The target is the anti-sigma factor antagonist from Bacillota.

Target sequence: MPLTVKKQGEKLVASIRGDIDHHSALALRNAIDEAISRFRSKTLVLDFSEVTFMDSSGVGLVLGRYRNICAYGGELELRGLSLRHMKIMKLSGIEKIAKIKGGEENVKAAK

Starting nanobody, numbered sequentially: DVQLVESGGGLVQAGGSLRLSCAASGFTFTPIWEYWGRQAPGKGREWVSGIRVSSGATAYASSVKGRFTISRDNAKNTLYLQMNNLKPEDTALYYCVKIWVDDGDNPNEGTIVLYWGQGTQVTVSS

Here is the predicted structure of the unmutated complex.
């Protein structure tokens, strides 16, 4: 199952499994946006802990979800990024729009 | 556990027709979005057609518009793709994708889930 989106308290948690690429991104986008529309949680969490591969489609997935949740004042949080996937996000400026959790993101920002 | 099973593929001459089906095995919940994709030999996956279940609104890739019709049977919870006037370039593995809500006992605490089928082969000879 490549995605589940579940409300956990005040957060809506999208758990992504497997690859994020050109052909998976459309289905992931539609499923997460449906959950946003239904639950309108204050915080959307994108959990990358089980993502095996990610190209630039992952950046687009994050940016599009940021725009959607910002429309009603929500916040975006990223979890479980590997060091490699974090590098992709950082080069794209994602730290400026999303709170990144995983325990190590603040150390990298000190550079 | 849920599995999606596509059927109705096969070999057909150019100009012919096929009707694809996608059914789920296991327990099911309310579908939200359902669509067909395809993957031609040596090429990436392509979105073909989708339907939003609540409204019945449909959309098509320009390459198939006017020739293919997406529909579903709500009683059987089965997705269909009617493919008419088939061309050799329609040759591909066709797979369905379903986005569901698993709402259990509380609709406001439901889980959105995504499923993929393994596909059914369509081969169009000239």
């Amino acid at each position: 199952m490549p995605l589940t989106v579940k409300k956990q308290g005040e957060k809506l948690v999208a758990s992504i499994r497997g690859d994020i690429d050109h052909h998976s991104a459309l289905a992931l986008r539609n499923a997460i946006d449906e959950a946003i529309s239904r639950f309108r949680s204050k915080t959307l969490v994108l959990d990358f802990s089980e993502v095996t591969f990610m190209d630039s489609s992952g950046v687009g997935l994050v940016l599009g979800r940021y725009r959607n949740i910002c429309a009603y004042g929500g916040e975006l949080e990223l979890r479980g990024l590997s060091l490699r996937h974090m590098k992709i996000m950082k080069l794209s400026g994602i730290e400026k729009i999303a709170k990144i959790k995983g325990g190590e993101e603040n150390v990298k920002a000190a550079k | 556990d849920v599995q999606l099973v596509e059927s109705g593929g096969g070999l057909v001459q150019a100009g012919g027709s096929l009707r694809l089906s996608c059914a789920a095995s296991g327990f099911t919940f309310t579908p939200i979005w359902e669509y067909w994709g395809r993957q031609a030999p040596g090429k990436g996956r392509e979105w073909v057609s989708g339907i939003r279940v609540s409204s019945g609104a449909t959309a098509y890739a320009s390459s198939v518009k006017g020739r293919f019709t997406i529909s579903r049977d709500n009683a059987k919870n089965t997705l269909y793709l009617q493919m008419n006037n088939l061309k050799p370039e329609d040759t591909a593995l066709y797979y369905c994708v379903k986005i569901w809500v698993d709402d259990g006992d509380n609709p406001n605490e439901g889980t959105i889930v995504l499923y993929w089928g393994q596909g059914t082969q369509v081969t169009v000879s000239s």

Every structure and effect on binding described here comes from computation, not experiment.

## Mutant 1

Problem: Binder Ile99 touches target Asn30 and Ala31, while binder Ile112 pairs backbones with target Val5 and packs against Val5, Ala31 and Ala35. What follows from changing isoleucine 99 to tyrosine and isoleucine 112 to leucine?

Solution: Predicted binding is much weaker, so the starting design remains the template. No reliable pose emerges, and neither change can be singled out.

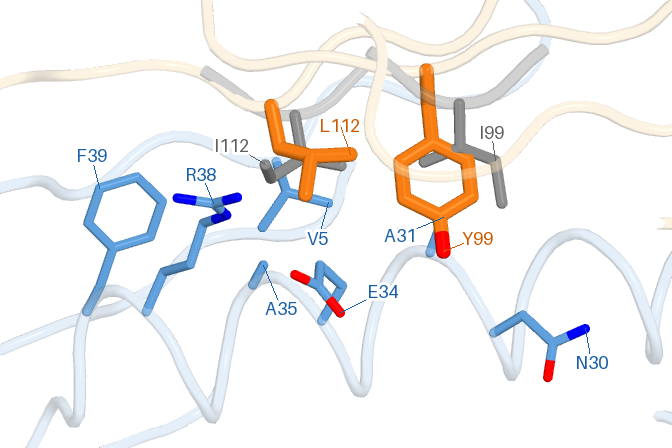
Changes to Tyr99 and Leu112 (old side chains gray, new orange) near target Val5, Asn30 and Ala31 (blue). Dashes in these pictures mark polar contacts in a single prediction; the text counts only contacts that most of the models share.

## Mutant 2

Problem: Binder Gly110 grazes target Val5 and Phe39; binder Ile112 and Leu114 pair backbones with target Val5 and Leu3. What about glycine 110 to arginine, isoleucine 112 to serine and leucine 114 to isoleucine?

Solution: The calculation strongly disfavors them and finds no dependable pose. Serine may remove needed hydrophobic packing.

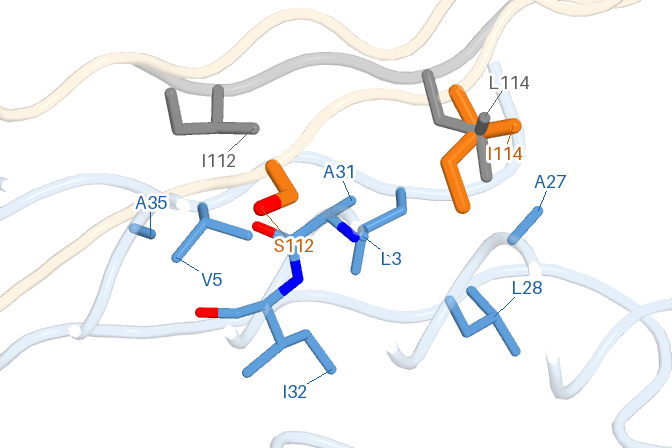
Changes to Ser112 and Ile114, overlaid on the template pose, near target Leu3 and Val5.

## Mutant 3

Problem: Binder Thr111 rests against target Thr4. What does threonine 111 to glutamine do?

Solution: The modelled interaction gets stronger, and this becomes the template. Gln111 packs against target Lys6, plausibly through its longer reach, and binder Trp47 gains a backbone hydrogen bond to target His23.

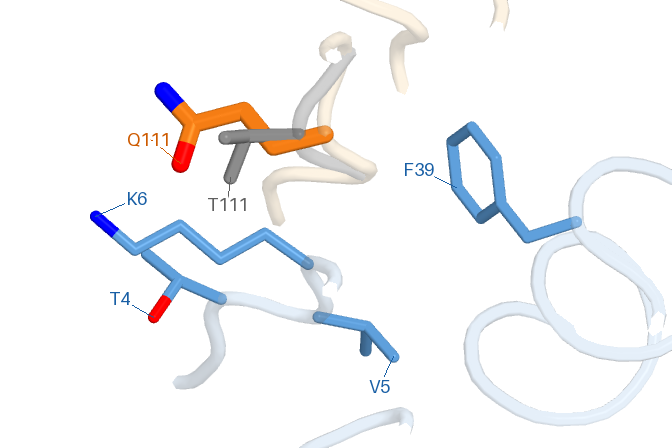
Threonine 111 to glutamine near target Thr4 and Lys6.

## Mutant 4

Problem: Binder Ile112 sits between the target's strand (Val5) and helix (Ala31, Ala35). How does isoleucine 112 to methionine fare?

Solution: It is predicted to destabilize the complex greatly. With no trustworthy pose, contacts cannot explain why.

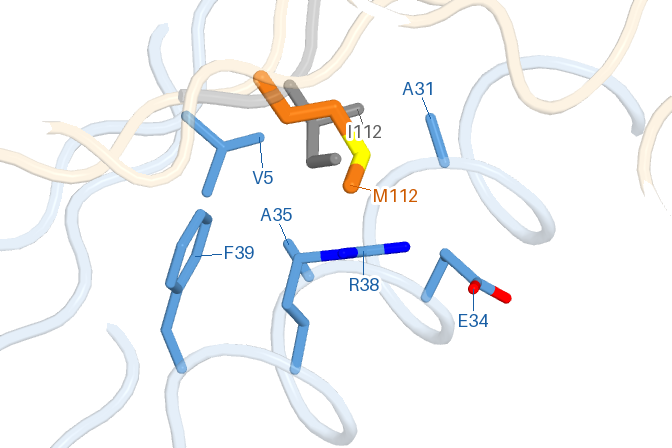
Isoleucine 112 to methionine near target Val5, Ala31 and Ala35.

## Mutant 5

Problem: In the binder's CDR1 loop, Ile32 touches target Glu34, Trp33 touches target Asn30, and Tyr35 hydrogen-bonds to that asparagine. What happens with isoleucine 32 to tyrosine, tryptophan 33 to arginine and tyrosine 35 to glutamine?

Solution: The combination is computed to be very unfavorable, leaving the binder's placement uncertain. Losing the rings at 33 and 35 may cost packing against the helix.

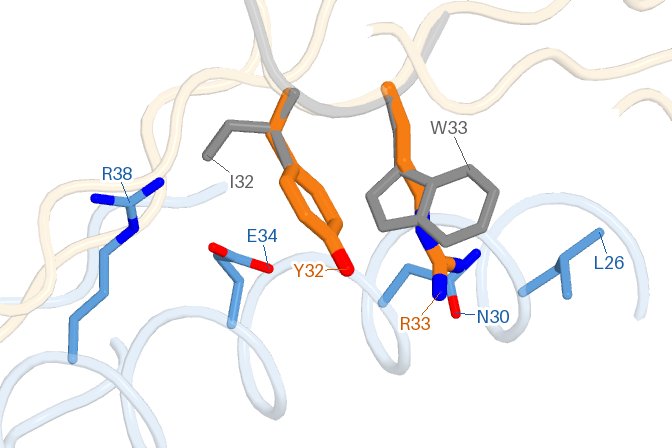
Changes to Tyr32 and Arg33, overlaid on the template pose, near target Asn30 and Glu34.

## Mutant 6

Problem: Target Glu34 touches binder Ile32 and forms a salt bridge with binder Arg52; binder Ile99 contacts the same helix. What about isoleucine 32 to phenylalanine, arginine 52 to leucine and isoleucine 99 to valine?

Solution: The modelled interaction gets far weaker, with no settled pose. Leucine cannot keep the salt bridge, a possible contributor.

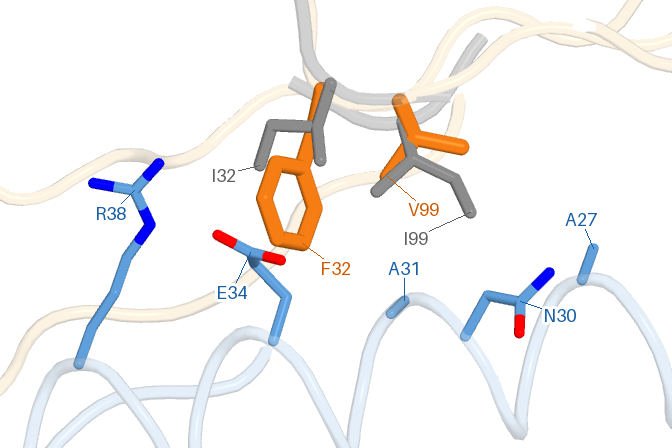
Changes to Phe32 and Val99, overlaid on the template pose, near target Ala31 and Glu34.

## Mutant 7

Problem: Binder Asn108 brushes target Lys7, and binder Leu114 nestles against target Pro2, Leu3 and Ala27. How do asparagine 108 to glutamine and leucine 114 to lysine fare?

Solution: Predicted binding is far weaker. The pose is unresolved, but a charge probably suits this nonpolar patch poorly.

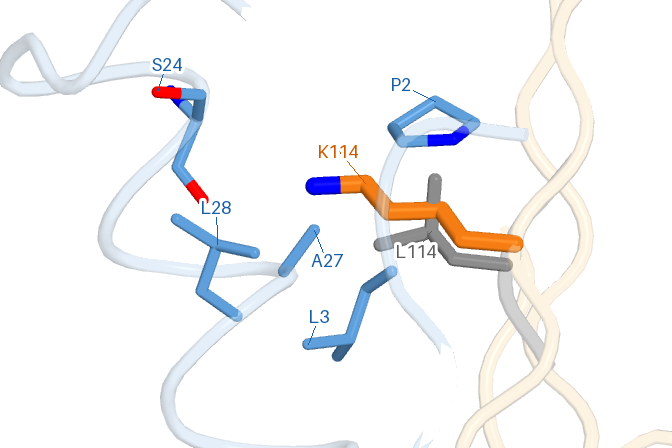
Leucine 114 to lysine, overlaid on the template pose, near target Pro2, Leu3 and Ala27.

## Mutant 8

Problem: Binder Trp33 lies against target Asn30. What does tryptophan 33 to tyrosine do?

Solution: It is disfavored by the calculation. Tyr33 makes no lasting target contact, perhaps because the smaller ring falls short in this template. Hydrogen bonds to target His23 also shift from binder Trp47 and Tyr95 to Gln39 and Arg45.

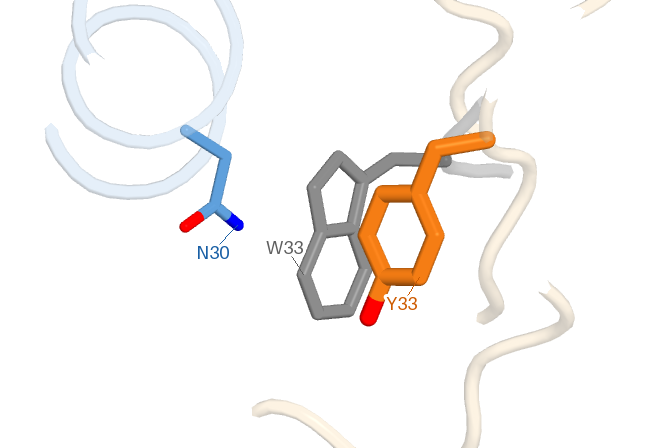
Tryptophan 33 to tyrosine near target Asn30.

## Mutant 9

Problem: Binder Val113 touches target Met1, and binder Leu114 pairs with target Leu3. What follows from valine 113 to tyrosine and leucine 114 to isoleucine?

Solution: The pair is computed to be highly unfavorable and yields no convincing pose. Isoleucine branches nearer the backbone and may fit less well.

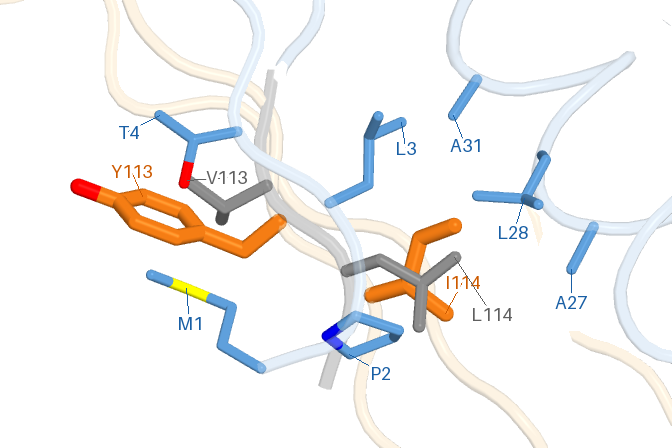
Changes to Tyr113 and Ile114 near target Met1, Leu3 and Ala27.

## Mutant 10

Problem: Binder Tyr35 and Ile99 both contact target Ala27 and Asn30, while binder Ile112 meets target Val5. What about tyrosine 35 to glycine, isoleucine 99 to asparagine and isoleucine 112 to leucine?

Solution: They are predicted to destabilize the complex severely. No clear arrangement emerges; reduced nonpolar surface facing the helix may be responsible.

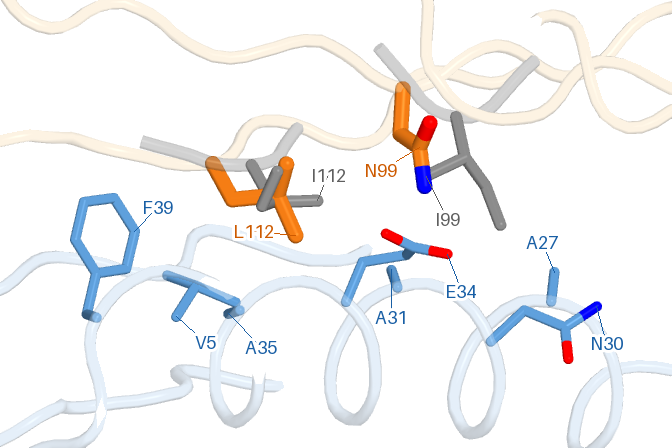
Changes to Asn99 and Leu112 near target Val5, Asn30 and Ala31.

## Mutant 11

Problem: Binder Ile32 contacts target Glu34, and binder Gly110 skims target Val5, Lys6 and Phe39. How do isoleucine 32 to threonine and glycine 110 to asparagine fare?

Solution: Predicted binding is much weaker, and the binder cannot be placed reliably. Lost packing at 32 or lost backbone freedom at 110 could matter.

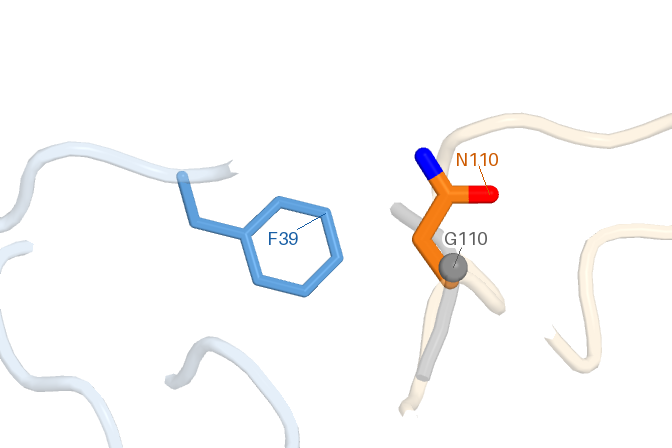
Glycine 110 to asparagine near target Phe39.

## Mutant 12

Problem: Binder Ile112 contacts target Val5, Ala31 and Ala35, and binder Tyr115 leans on target Met1. What happens with isoleucine 112 to methionine and tyrosine 115 to glycine?

Solution: The calculation favors this mutant, which becomes the template. Met112 keeps the old contacts and adds target Glu34, which also gains a hydrogen bond from binder Trp33. Gly115 only grazes target Met1 and Pro2, yet it alone distinguishes this mutant from mutant 4. It may let the CDR3 loop adjust around methionine.

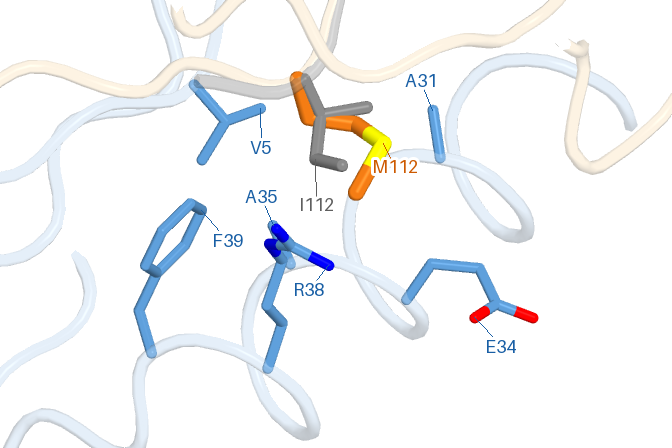
Isoleucine 112 to methionine near target Val5, Glu34 and Ala35.

## Mutant 13

Problem: Binder Ile32 touches target Glu34, and binder Leu114 hydrogen-bonds backbone to backbone with target Leu3. What about isoleucine 32 to alanine and leucine 114 to proline?

Solution: The modelled interaction gets much weaker, without a credible pose. Proline lacks an amide hydrogen and may disrupt the strand pairing.

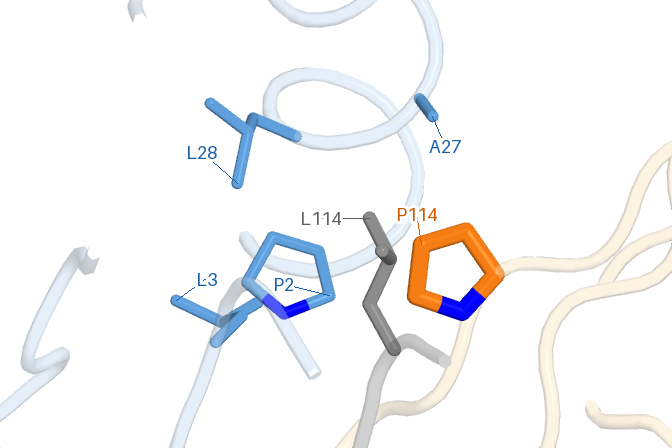
Leucine 114 to proline near target Leu3 and Ala27.

## Mutant 14

Problem: Binder Arg52 forms a salt bridge with target Glu34, and binder Leu114 contacts target Pro2, Leu3, Ala27 and Leu28. What follows from arginine 52 to asparagine and leucine 114 to isoleucine?

Solution: The calculation heavily disfavors the pair, and its pose is uncertain. The lost charge, the altered branching or both could be responsible.

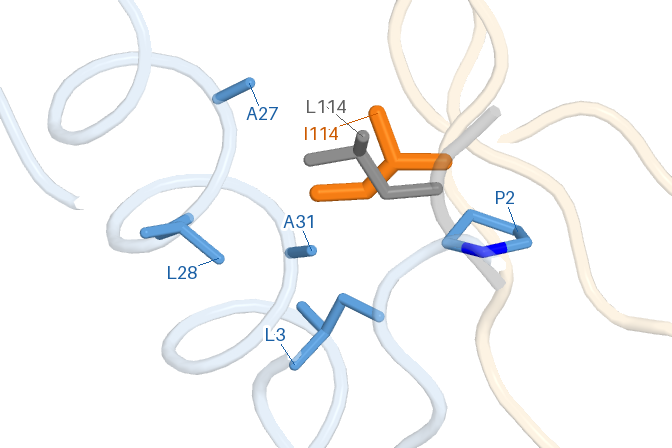
Leucine 114 to isoleucine near target Leu3, Ala27 and Leu28.

## Mutant 15

Problem: Binder Thr30 has no persistent target contact, binder Trp33 meets target Asn30 and Glu34, and binder Ile99 meets target Asn30 and Ala31. How do threonine 30 to arginine, tryptophan 33 to tyrosine and isoleucine 99 to leucine fare?

Solution: Predicted binding is stronger, and all three enter the template. Tyr33 hydrogen-bonds to the backbone of target Ala31, and Leu99 packs against target Ala31 and Glu34. Repacking along the helix may outweigh two apparent costs: Arg30 lies near the target's like-charged Arg38, and binder Tyr35 loses its contacts. Tyr33 alone is disfavored in mutant 8, so its surroundings seem to matter.

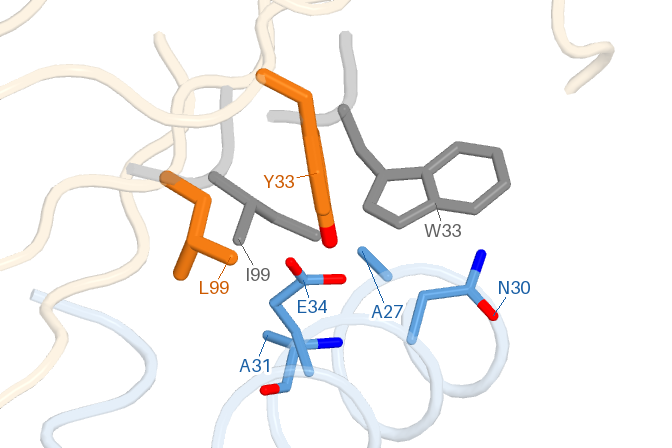
Changes to Tyr33 and Leu99 near target Asn30, Ala31 and Glu34.

## Mutant 16

Problem: Binder Leu99 touches target Ala31 and Glu34, and binder Val113 touches target Met1. What about leucine 99 to tyrosine and valine 113 to threonine?

Solution: They are predicted to destabilize the complex greatly. Thr113 still touches target Met1. Tyr99 hydrogen-bonds to the backbone of target Ala27, but binder Tyr33 loses its bond to target Ala31, possibly displaced by the bulkier ring.

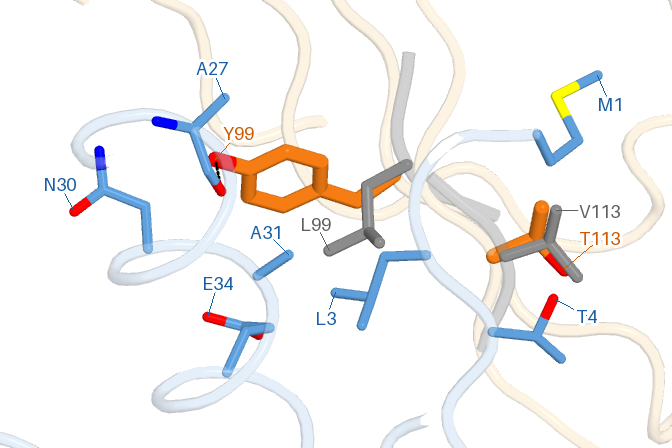
Changes to Tyr99 and Thr113 near target Met1, Ala27 and Ala31.

## What the predictions favor

Mutant 15 is the best design, with much stronger predicted binding than the start and moderate confidence in its modelled interface. It carries Arg30, Tyr33, Leu99, Gln111, Met112 and Gly115.

Final sequence: DVQLVESGGGLVQAGGSLRLSCAASGFTFRPIYEYWGRQAPGKGREWVSGIRVSSGATAYASSVKGRFTISRDNAKNTLYLQMNNLKPEDTALYYCVKLWVDDGDNPNEGQMVLGWGQGTQVTVSS

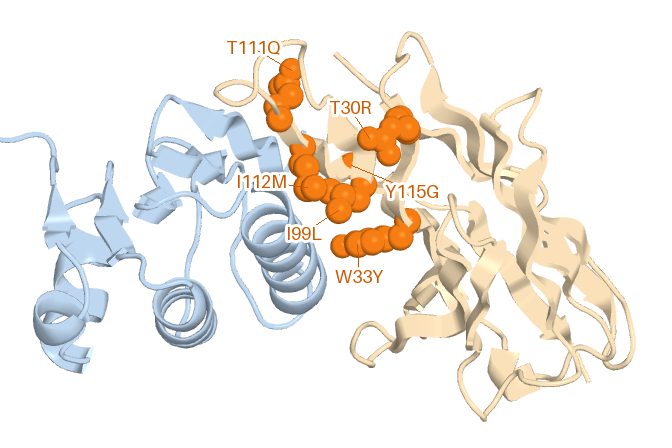
The final complex, target pale blue and binder pale orange, with changed side chains as orange spheres.

The predictions favor a CDR3 that runs along the target's strand, pairing binder Gly110, Met112 and Leu114 with the backbones of target Lys7, Val5 and Leu3. Glutamine suits binder position 111. Nonpolar side chains reach the target's helix: leucine at 114, and methionine at 112 when accompanied by glycine at 115.

Along that helix, the favored binder has aliphatic residues at 32 and 99, and Arg52 opposite target Glu34. Its framework residues Arg45 and Trp116 cover target His23, Ser24 and Ala27.

The calculation disfavors mutants that replace binder Ile32, Arg52, Gly110 or Leu114, or put tyrosine at 99, although each of these changes is tested only alongside others.